# Editing a nanobody against an ArsR-family regulator

A tyrosine on one of the target's helices stands out at this site, with a leucine, an asparagine and a histidine close by and a lysine-rich stretch to one side. The target is a bacterial regulatory protein of the ArsR family, and the binder is a 122-residue nanobody, numbered sequentially along its chain. All structures and binding outcomes here are computed, and none is measured.

Target sequence: MLNDKNKKLLSLFSENKVLILKSLYECRENTCGCDLVATLGIPKNLVSYHLKQLREIGVVEETRCGKTKSYKIVDDEIERVGAILKIVELV

Starting nanobody: QVQLQESGGGLVQPGGSLRLSCSASGSISSAFIMGWYRQALGKQRELVANIDSDGDTDYIDSVKGRFTISRDNAKNMVYLQMNSLKPEDTAVYFCNAVYDDPYNPYDYTSYWGQGTQVTVSS

Predicted structure:
């Protein structure tokens, strides 16, 4: 029986989550220049749905770009996200 | 498991209209998002429109003002009204439903229909 932490980490391998994480990972040095909707071709409310889950998991956090909200990978999770992306061959 | 079946596709002249229907074998009221995607020959499947459980809609720029998505939860139906059709709208259109995964609250389950062909040509 998988515990809550196991379920959180396993969910990171789902298609939309890995694509979102790939985009955030690739622009991690310039978070304010990242446009998830334009990059992914996924509707805004579906992107918002997945970002909410990624925030609940603890791998993504909300940040500020001037007057607008943006999102970044939590600093302590950058290595884990990079490893996940290598395993699925997206980086 | 939910089965989705599209209907209403066909051949239409530029400027014409079509209404696509998507029938679901189970309740759509608990679907977080219902949507329409399209795939033109030799291209990747792309989003067209979606509608969430609160009735909020989103559209790609190329169809805004021309297409309208709606849902009828009582009938388990989702519709796409397509007006002012252009040749570039020619594609197979797929209905999609996204549910929270019942076994992992951090995941989701997605269902797809078989597709219906829309052809816009003079």
């Amino acid at each position: 029986m998988l515990n809550d932490k196991n379920k959180k980490l396993l969910s990171l391998f789902s298609e939309n989550k890995v694509l979102i994480l790939k985009s955030l990972y690739e622009c991690r040095e310039n978070t304010c220049g990242c446009d998830l909707v334009a990059t992914l071709g996924i509707p805004k409310n579906l992107v918002s749905y997945h970002l909410k889950q990624l925030r609940e998991i603890g791998v993504v956090e909300e940040t500020r770009c001037g007057k607008t909200k943006s999102y970044k990978i939590v600093d302590d999770e950058i290595e884990r996200v990079g490893a996940i992306l290598k395993i699925v061959e997206l980086v | 498991q939910v089965q989705l079946q599209e209907s209403g596709g066909g051949l239409v002249q530029p400027g014409g209209s079509l209404r696509l229907s998507c029938s679901a074998s189970g309740s759509i009221s608990s679907a977080f998002i219902m949507g329409w995607y399209r795939q033109a020959l030799g291209k990747q499947r792309e989003l067209v429109a979606n509608i969430d459980s609160d009735g909020d809609t989103d559209y790609i720029d190329s169809v805004k003002g021309r297409f309208t998505i709606s849902r009828d939860n009582a009938k388990n139906m989702v519709y796409l009204q397509m007006n002012s059709l252009k040749p570039e709208d020619t594609a197979v259109y797929f209905c999609n439903a996204v549910y929270d995964d019942p076994y992992n609250p951090y995941d989701y389950t997605s269902y797809w229909g078989q597709g219906t062909q829309v052809t816009v040509s003079s």

In the starting model, the binder's CDR1 covers target N45, L46 and that tyrosine, Y49. CDR2 meets target K44 and N45, and framework L47 rests against target P43. CDR3 reaches from Y49 and H50 across to the helix bearing target D4, K7, K8 and S11. Every edit is in the binder, and each trial is compared with the running best, initially this design.

## Trial 1: P105R/D107L

In CDR3, P105 only grazes target K7 and Q53, while D107 lies against target S11. With arginine and leucine in their places, the design ranks better and becomes the running best.

R105 forms a salt bridge with target E56, and its backbone hydrogen-bonds to Q53. L107 keeps the S11 contact. Proline has neither a charge nor a backbone NH to offer, so R105 is the likelier source of the gain, though the edits are not tested apart.

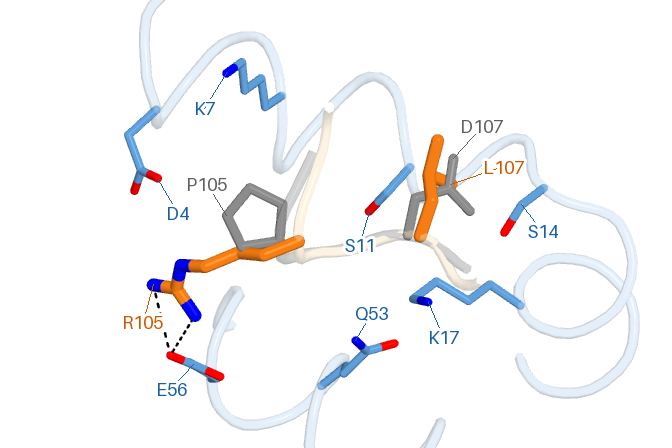
P105R/D107L near target S11, Q53 and E56, with old side chains gray, new ones orange and target residues blue. These views use one predicted model apiece and draw its polar contacts as dashes; the text follows the consensus of the predictions, so the two can differ.

## Trial 2: I33Q/L107R

CDR1 residue I33 sits against target N45 and L46, and L107 against target S11. Replacing them with glutamine and arginine makes the design rank far worse.

The model cannot place this variant reliably. Glutamine may be a poor partner for the nonpolar L46, and arginine brings positive charge toward a lysine-rich helix. Either could be responsible.

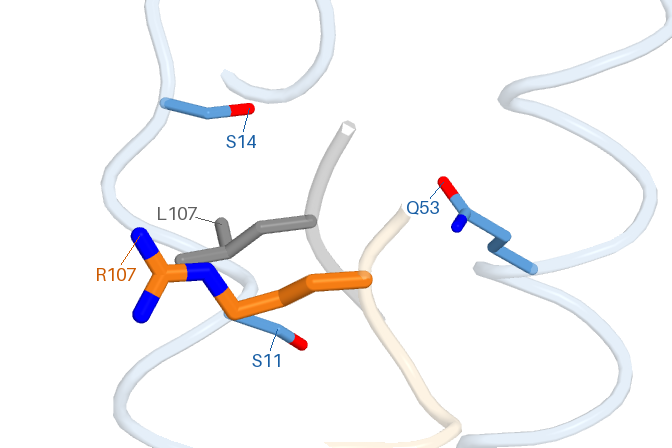
L107R beside target S11, S14 and Q53.

## Trial 3: D58R/Y106R

D58 in CDR2 touches target K44. Y106 in CDR3 hydrogen-bonds to target D4, nestles among K7, K8, E56 and I57, and bonds to K17 through its backbone. The double arginine variant scores far below the running best.

No dependable binding pose emerges. Both new side chains would sit near target lysines, and position 106 loses its ring, so repulsion and poorer packing are both plausible.

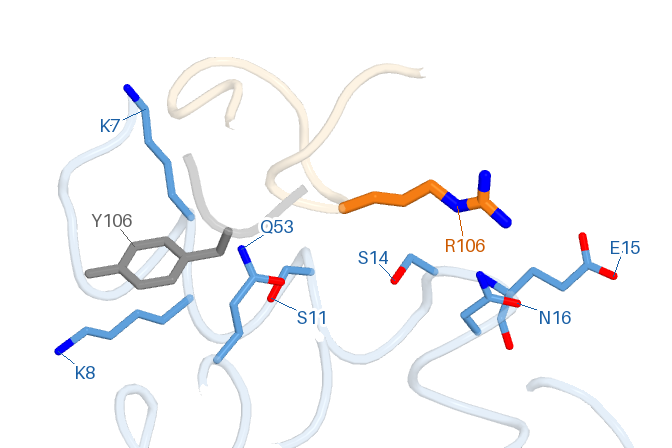
Y106R overlaid on the earlier pose, near target K7, K8 and S11.

## Trial 4: I33L/D52N

I33 contacts target N45 and L46, while D52 in CDR2 just brushes N45. After these two conservative swaps the modelled interface improves, and both are carried forward.

L33 meets the same residues as isoleucine did, and N52 remains marginal. Leucine's different branching may fit L46 better, or removing a charge at 52 may help, but the contacts do not explain the gain.

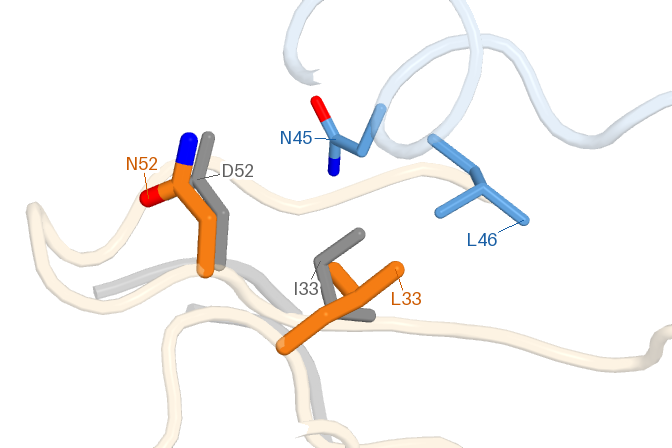
I33L/D52N beside target N45 and L46.

## Trial 5: F32N/Y106W

F32 in CDR1 leans on target L46 and Y49, and Y106 occupies the space among target D4, K7, K8, E56 and I57. Shrinking the first and enlarging the second gives a design that outperforms the running best in silico and replaces it.

N32 keeps Y49 but lets go of L46. W106 preserves the hydrogen bonds to D4 and K17 and now also reaches target Q53. The broader indole probably fills this space well while still offering a hydrogen-bond donor, although N32 may share the credit.

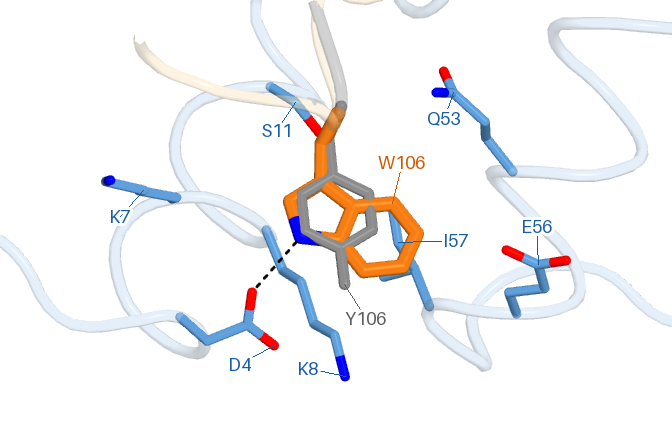
Y106W among target D4, K7, K8, Q53, E56 and I57.

## Trial 6: Y99W/L107S

Y99 in CDR3 makes only glancing contact with target Y49, and L107 rests on target S11. With tryptophan and serine there, the design ranks far worse.

Its placement on the target becomes uncertain. Serine offers less surface to S11, while tryptophan might disturb the base of the loop. Aspartate also holds a pose at 107, so polarity alone is an unlikely explanation.

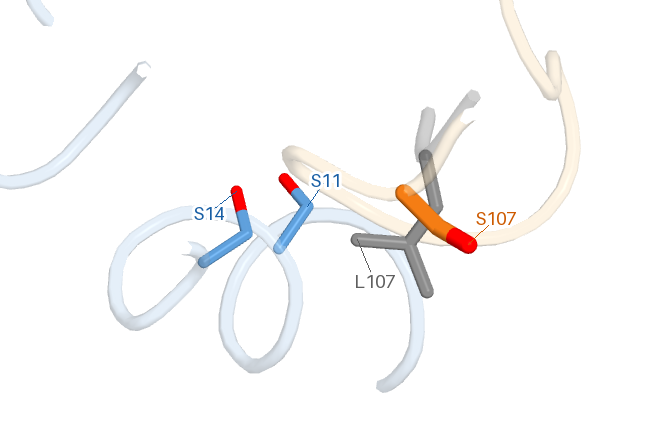
L107S overlaid on the earlier pose, near target S11 and S14.

## Trial 7: D58T/Y108E

D58 lies against target K44. Y108 in CDR3 hydrogen-bonds to target N16 and presses against Y49 and H50. This pair underperforms the running best in silico by a wide margin.

The model finds no convincing arrangement. Threonine removes a negative charge beside a lysine, and glutamate removes a ring from an aromatic cluster. Both losses could matter.

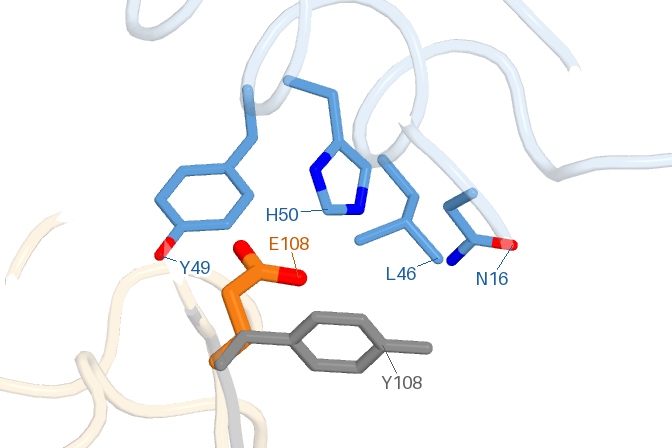
Y108E overlaid on the earlier pose, near target N16, Y49 and H50.

## Trial 8: N32F/L33S

In CDR1, N32 touches target Y49, and L33 covers target N45 and L46. Restoring phenylalanine and introducing serine leaves the design far below the running best.

There is no reliable pose to inspect. Earlier designs accommodate F32, so suspicion falls on serine, which is small and polar where L46 presents a hydrocarbon surface.

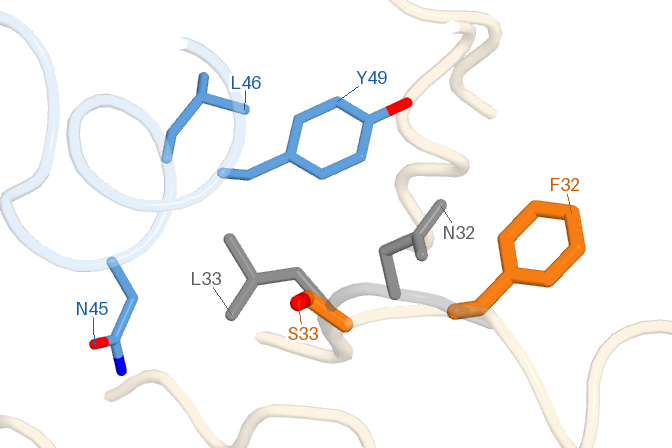
N32F/L33S overlaid on the earlier pose, beside target N45, L46 and Y49.

## Trial 9: N52D/V98Q

N52 skims target N45, and V98 in CDR3 skims target L46. When they become aspartate and glutamine, the design ranks far worse.

The complex is no longer predicted with confidence. D52 is compatible with the starting pose, making V98Q the likelier cause. Valine may support the loop near L46 in a way that a longer polar side chain cannot.

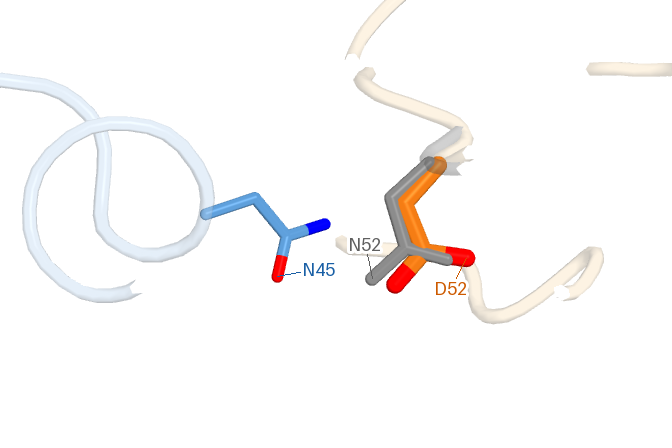
N52D overlaid on the earlier pose, beside target N45.

## Trial 10: N32W/N104Q

N32 meets target Y49, while N104 in CDR3 lies along target K7 and hydrogen-bonds to its backbone. Enlarging both yields a variant that scores far below the running best.

Its position on the target is unresolved. Glutamine's extra carbon could misalign the bond to K7. Tryptophan may also be too bulky at 32, although phenylalanine fits there.

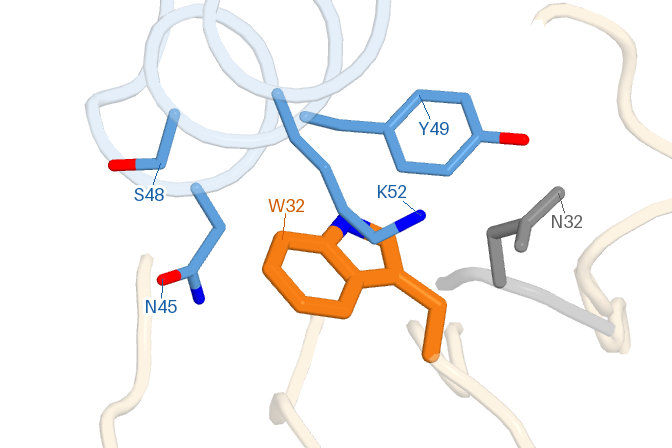
N32W near target N45, Y49 and K52.

## Trial 11: D58I/V98Q

D58 contacts target K44, and V98 is at the fringe of target L46. With isoleucine and glutamine substituted, the modelled interface deteriorates sharply.

The nanobody adopts a different pose, with I58 against target N45 and Y49 and Q98 making no lasting contact. Losing the acid beside K44 may release the original arrangement, but V98Q also appears in the poor result of trial 9.

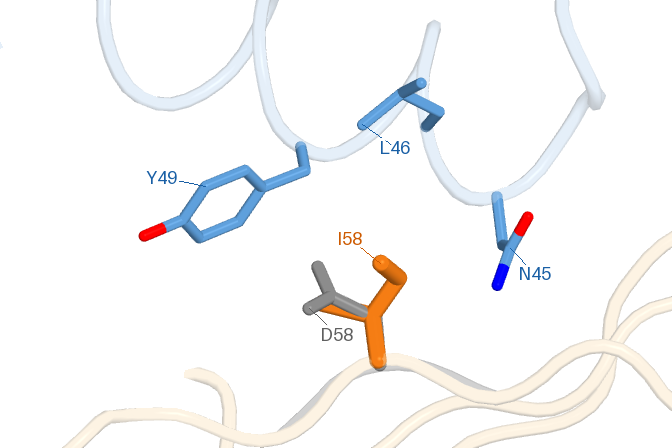
D58I near target N45, L46 and Y49, with the old binder overlaid on the new pose.

## Trial 12: Y99P/Y103K

Y99 lightly touches target Y49, and Y103, also in CDR3, hydrogen-bonds to target K7 through its backbone. The proline and lysine variant ranks far worse.

No trustworthy pose results. Lysine could in principle keep a backbone bond, so the contacts say little. Proline may bend CDR3 out of shape, or the added charge may be unwelcome near K7.

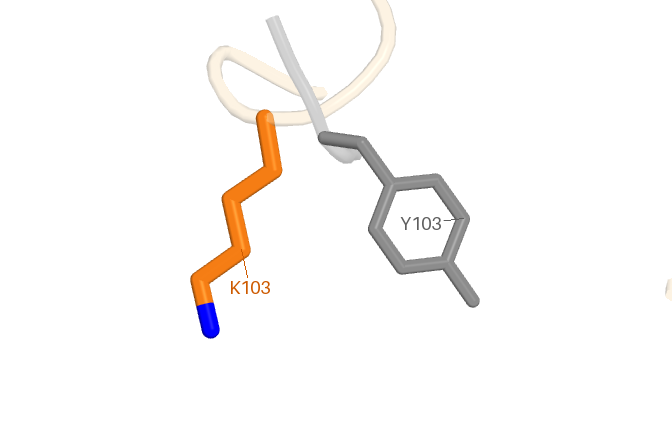
Y103K overlaid on the earlier pose, with no target residue close enough to draw.

## Trial 13: N52Y/Y99H

N52 and Y99 are both peripheral, grazing target N45 and Y49 respectively. Changing them to tyrosine and histidine makes the design underperform heavily in silico.

The model cannot settle on a placement. A ring at 52 may crowd N45. This is also the third replacement of Y99 to accompany a large drop, suggesting a role in shaping the loop, though it is never changed alone.

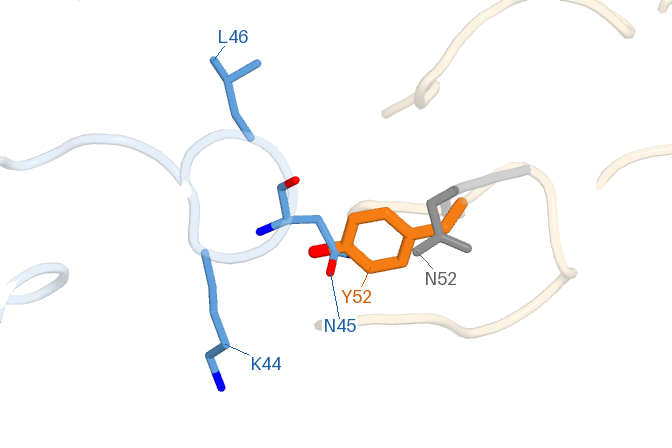
N52Y overlaid on the earlier pose, near target K44, N45 and L46.

## Trial 14: D56T/D100E

D56 in CDR2 is just within reach of target N45, and D100 in CDR3 hydrogen-bonds to target Y49. With threonine and glutamate, the design scores far below the running best.

The binding geometry is left in doubt. Glutamate keeps the charge but may overshoot the bond to Y49. D56T also removes an acid facing a generally basic site, so the cause remains open.

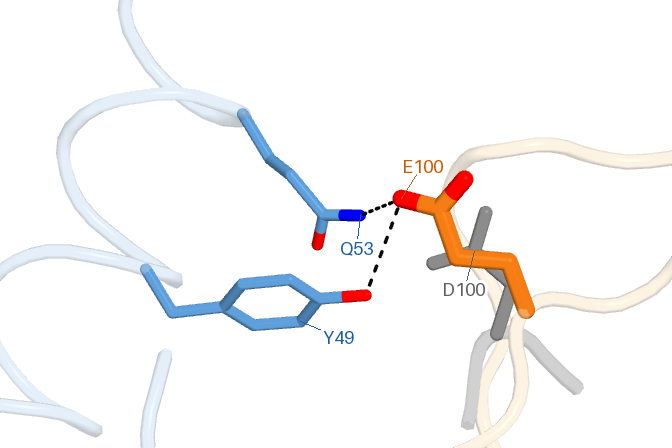
D100E near target Y49 and Q53.

## Trial 15: N32K/D58N

N32 rests against target Y49, and D58 against target K44. Lysine and asparagine at these positions rank far worse.

Again no pose is well supported. Asparagine nearly matches aspartate in shape, which hints that charge matters at 58. However, both edits make the binder more positive, and K32 could contribute.

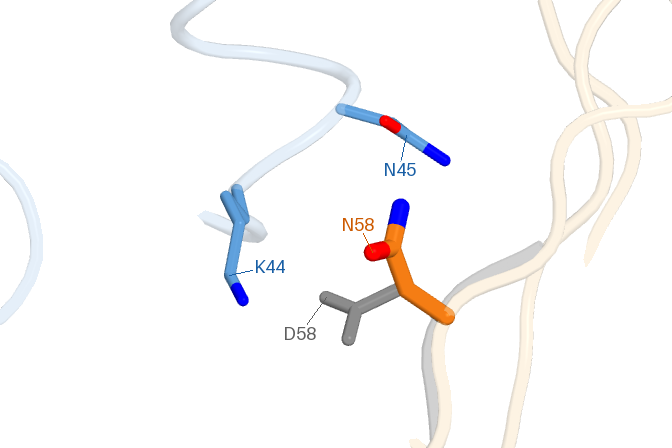
D58N overlaid on the earlier pose, beside target K44 and N45.

## Trial 16: L33A/Y108E

L33 covers target N45 and L46, while Y108 bonds to target N16 and lies against Y49 and H50. With alanine and glutamate, the modelled interaction gets weaker.

A33 retains only L46. E108 hydrogen-bonds to N16 and H50 but loses Y49. Elsewhere, binder N50 shifts its packing from target N45 to P43, N52 closes on N45, and the salt bridge from R105 to target E56 disappears. The new hydrogen bond apparently does not repay these losses. Since E108 can hold a pose here, D58T looks more responsible for the larger drop in trial 7.

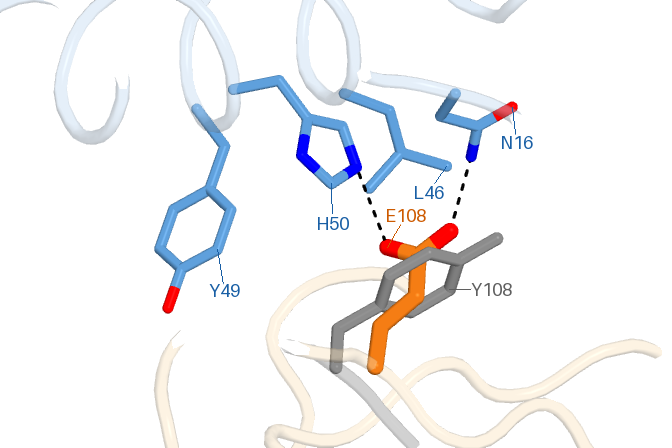
Y108E among target N16, L46, Y49 and H50.

## Trial 17: D58Y/W106Y

D58 touches target K44. W106 bonds to target D4 and K17 and fills the space among K7, K8, Q53, E56 and I57. Tyrosine at both positions ranks far worse.

Y58 still meets K44. Y106 keeps both hydrogen bonds but loses Q53, and R105 gains a salt bridge with D4. These modest changes hardly explain so large a drop. Earlier designs tolerate Y106, so the missing charge at 58 is a reasonable suspect, alongside the smaller ring.

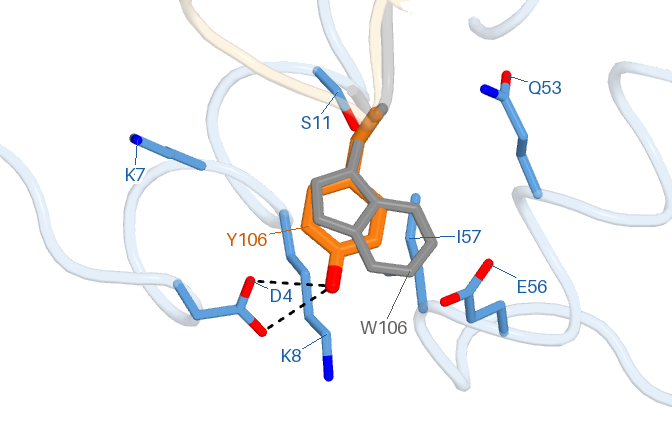
W106Y among target D4, K7, K8, Q53, E56 and I57.

## The final design

The overall best comes from trial 5 and carries F32N/I33L/D52N/P105R/Y106W/D107L. It ranks far better than the start, and its predicted interface is moderately confident.

Final nanobody: QVQLQESGGGLVQPGGSLRLSCSASGSISSANLMGWYRQALGKQRELVANINSDGDTDYIDSVKGRFTISRDNAKNMVYLQMNSLKPEDTAVYFCNAVYDDPYNRWLYTSYWGQGTQVTVSS

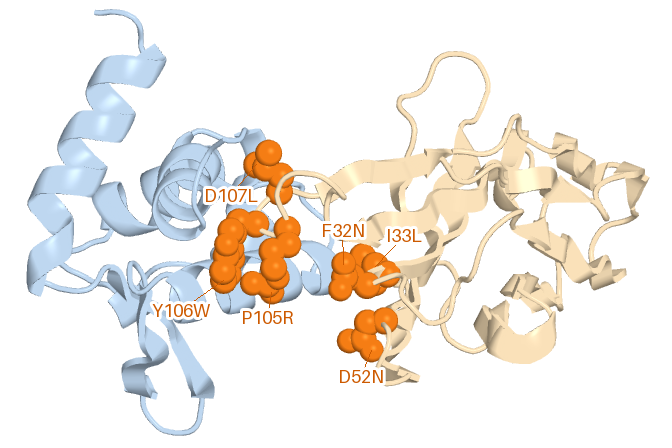
The final complex, with the target pale blue, the binder pale orange and side chains that differ from the start as orange spheres.

## What this target wants

The predictions favor a CDR3 that spans the site. They place a large aromatic hydrogen-bond donor at binder 106, among target D4, K7, K8 and I57, with tryptophan in the best design. Arginine at 105 pairs with target E56, leucine at 107 covers S11, and N104 and the backbone of Y103 hold K7. Around target Y49, they favor aspartate at binder 100 and tyrosine at 108, with asparagine or phenylalanine accommodated at 32.

At the other end, the favored arrangement has a branched hydrophobic residue at binder 33 against target L46, binder N50 bonded to N45, and binder L47 against P43. Aspartate at 58 belongs beside target K44, since all five replacements accompany large drops.

The predictions argue against adding positive charge near the target's lysines, putting small or polar residues at 33, lengthening D100 or N104, and treating V98 and Y99 as free positions because they make little contact. Every trial changes two residues, so each preference is an inference that single edits would need to confirm.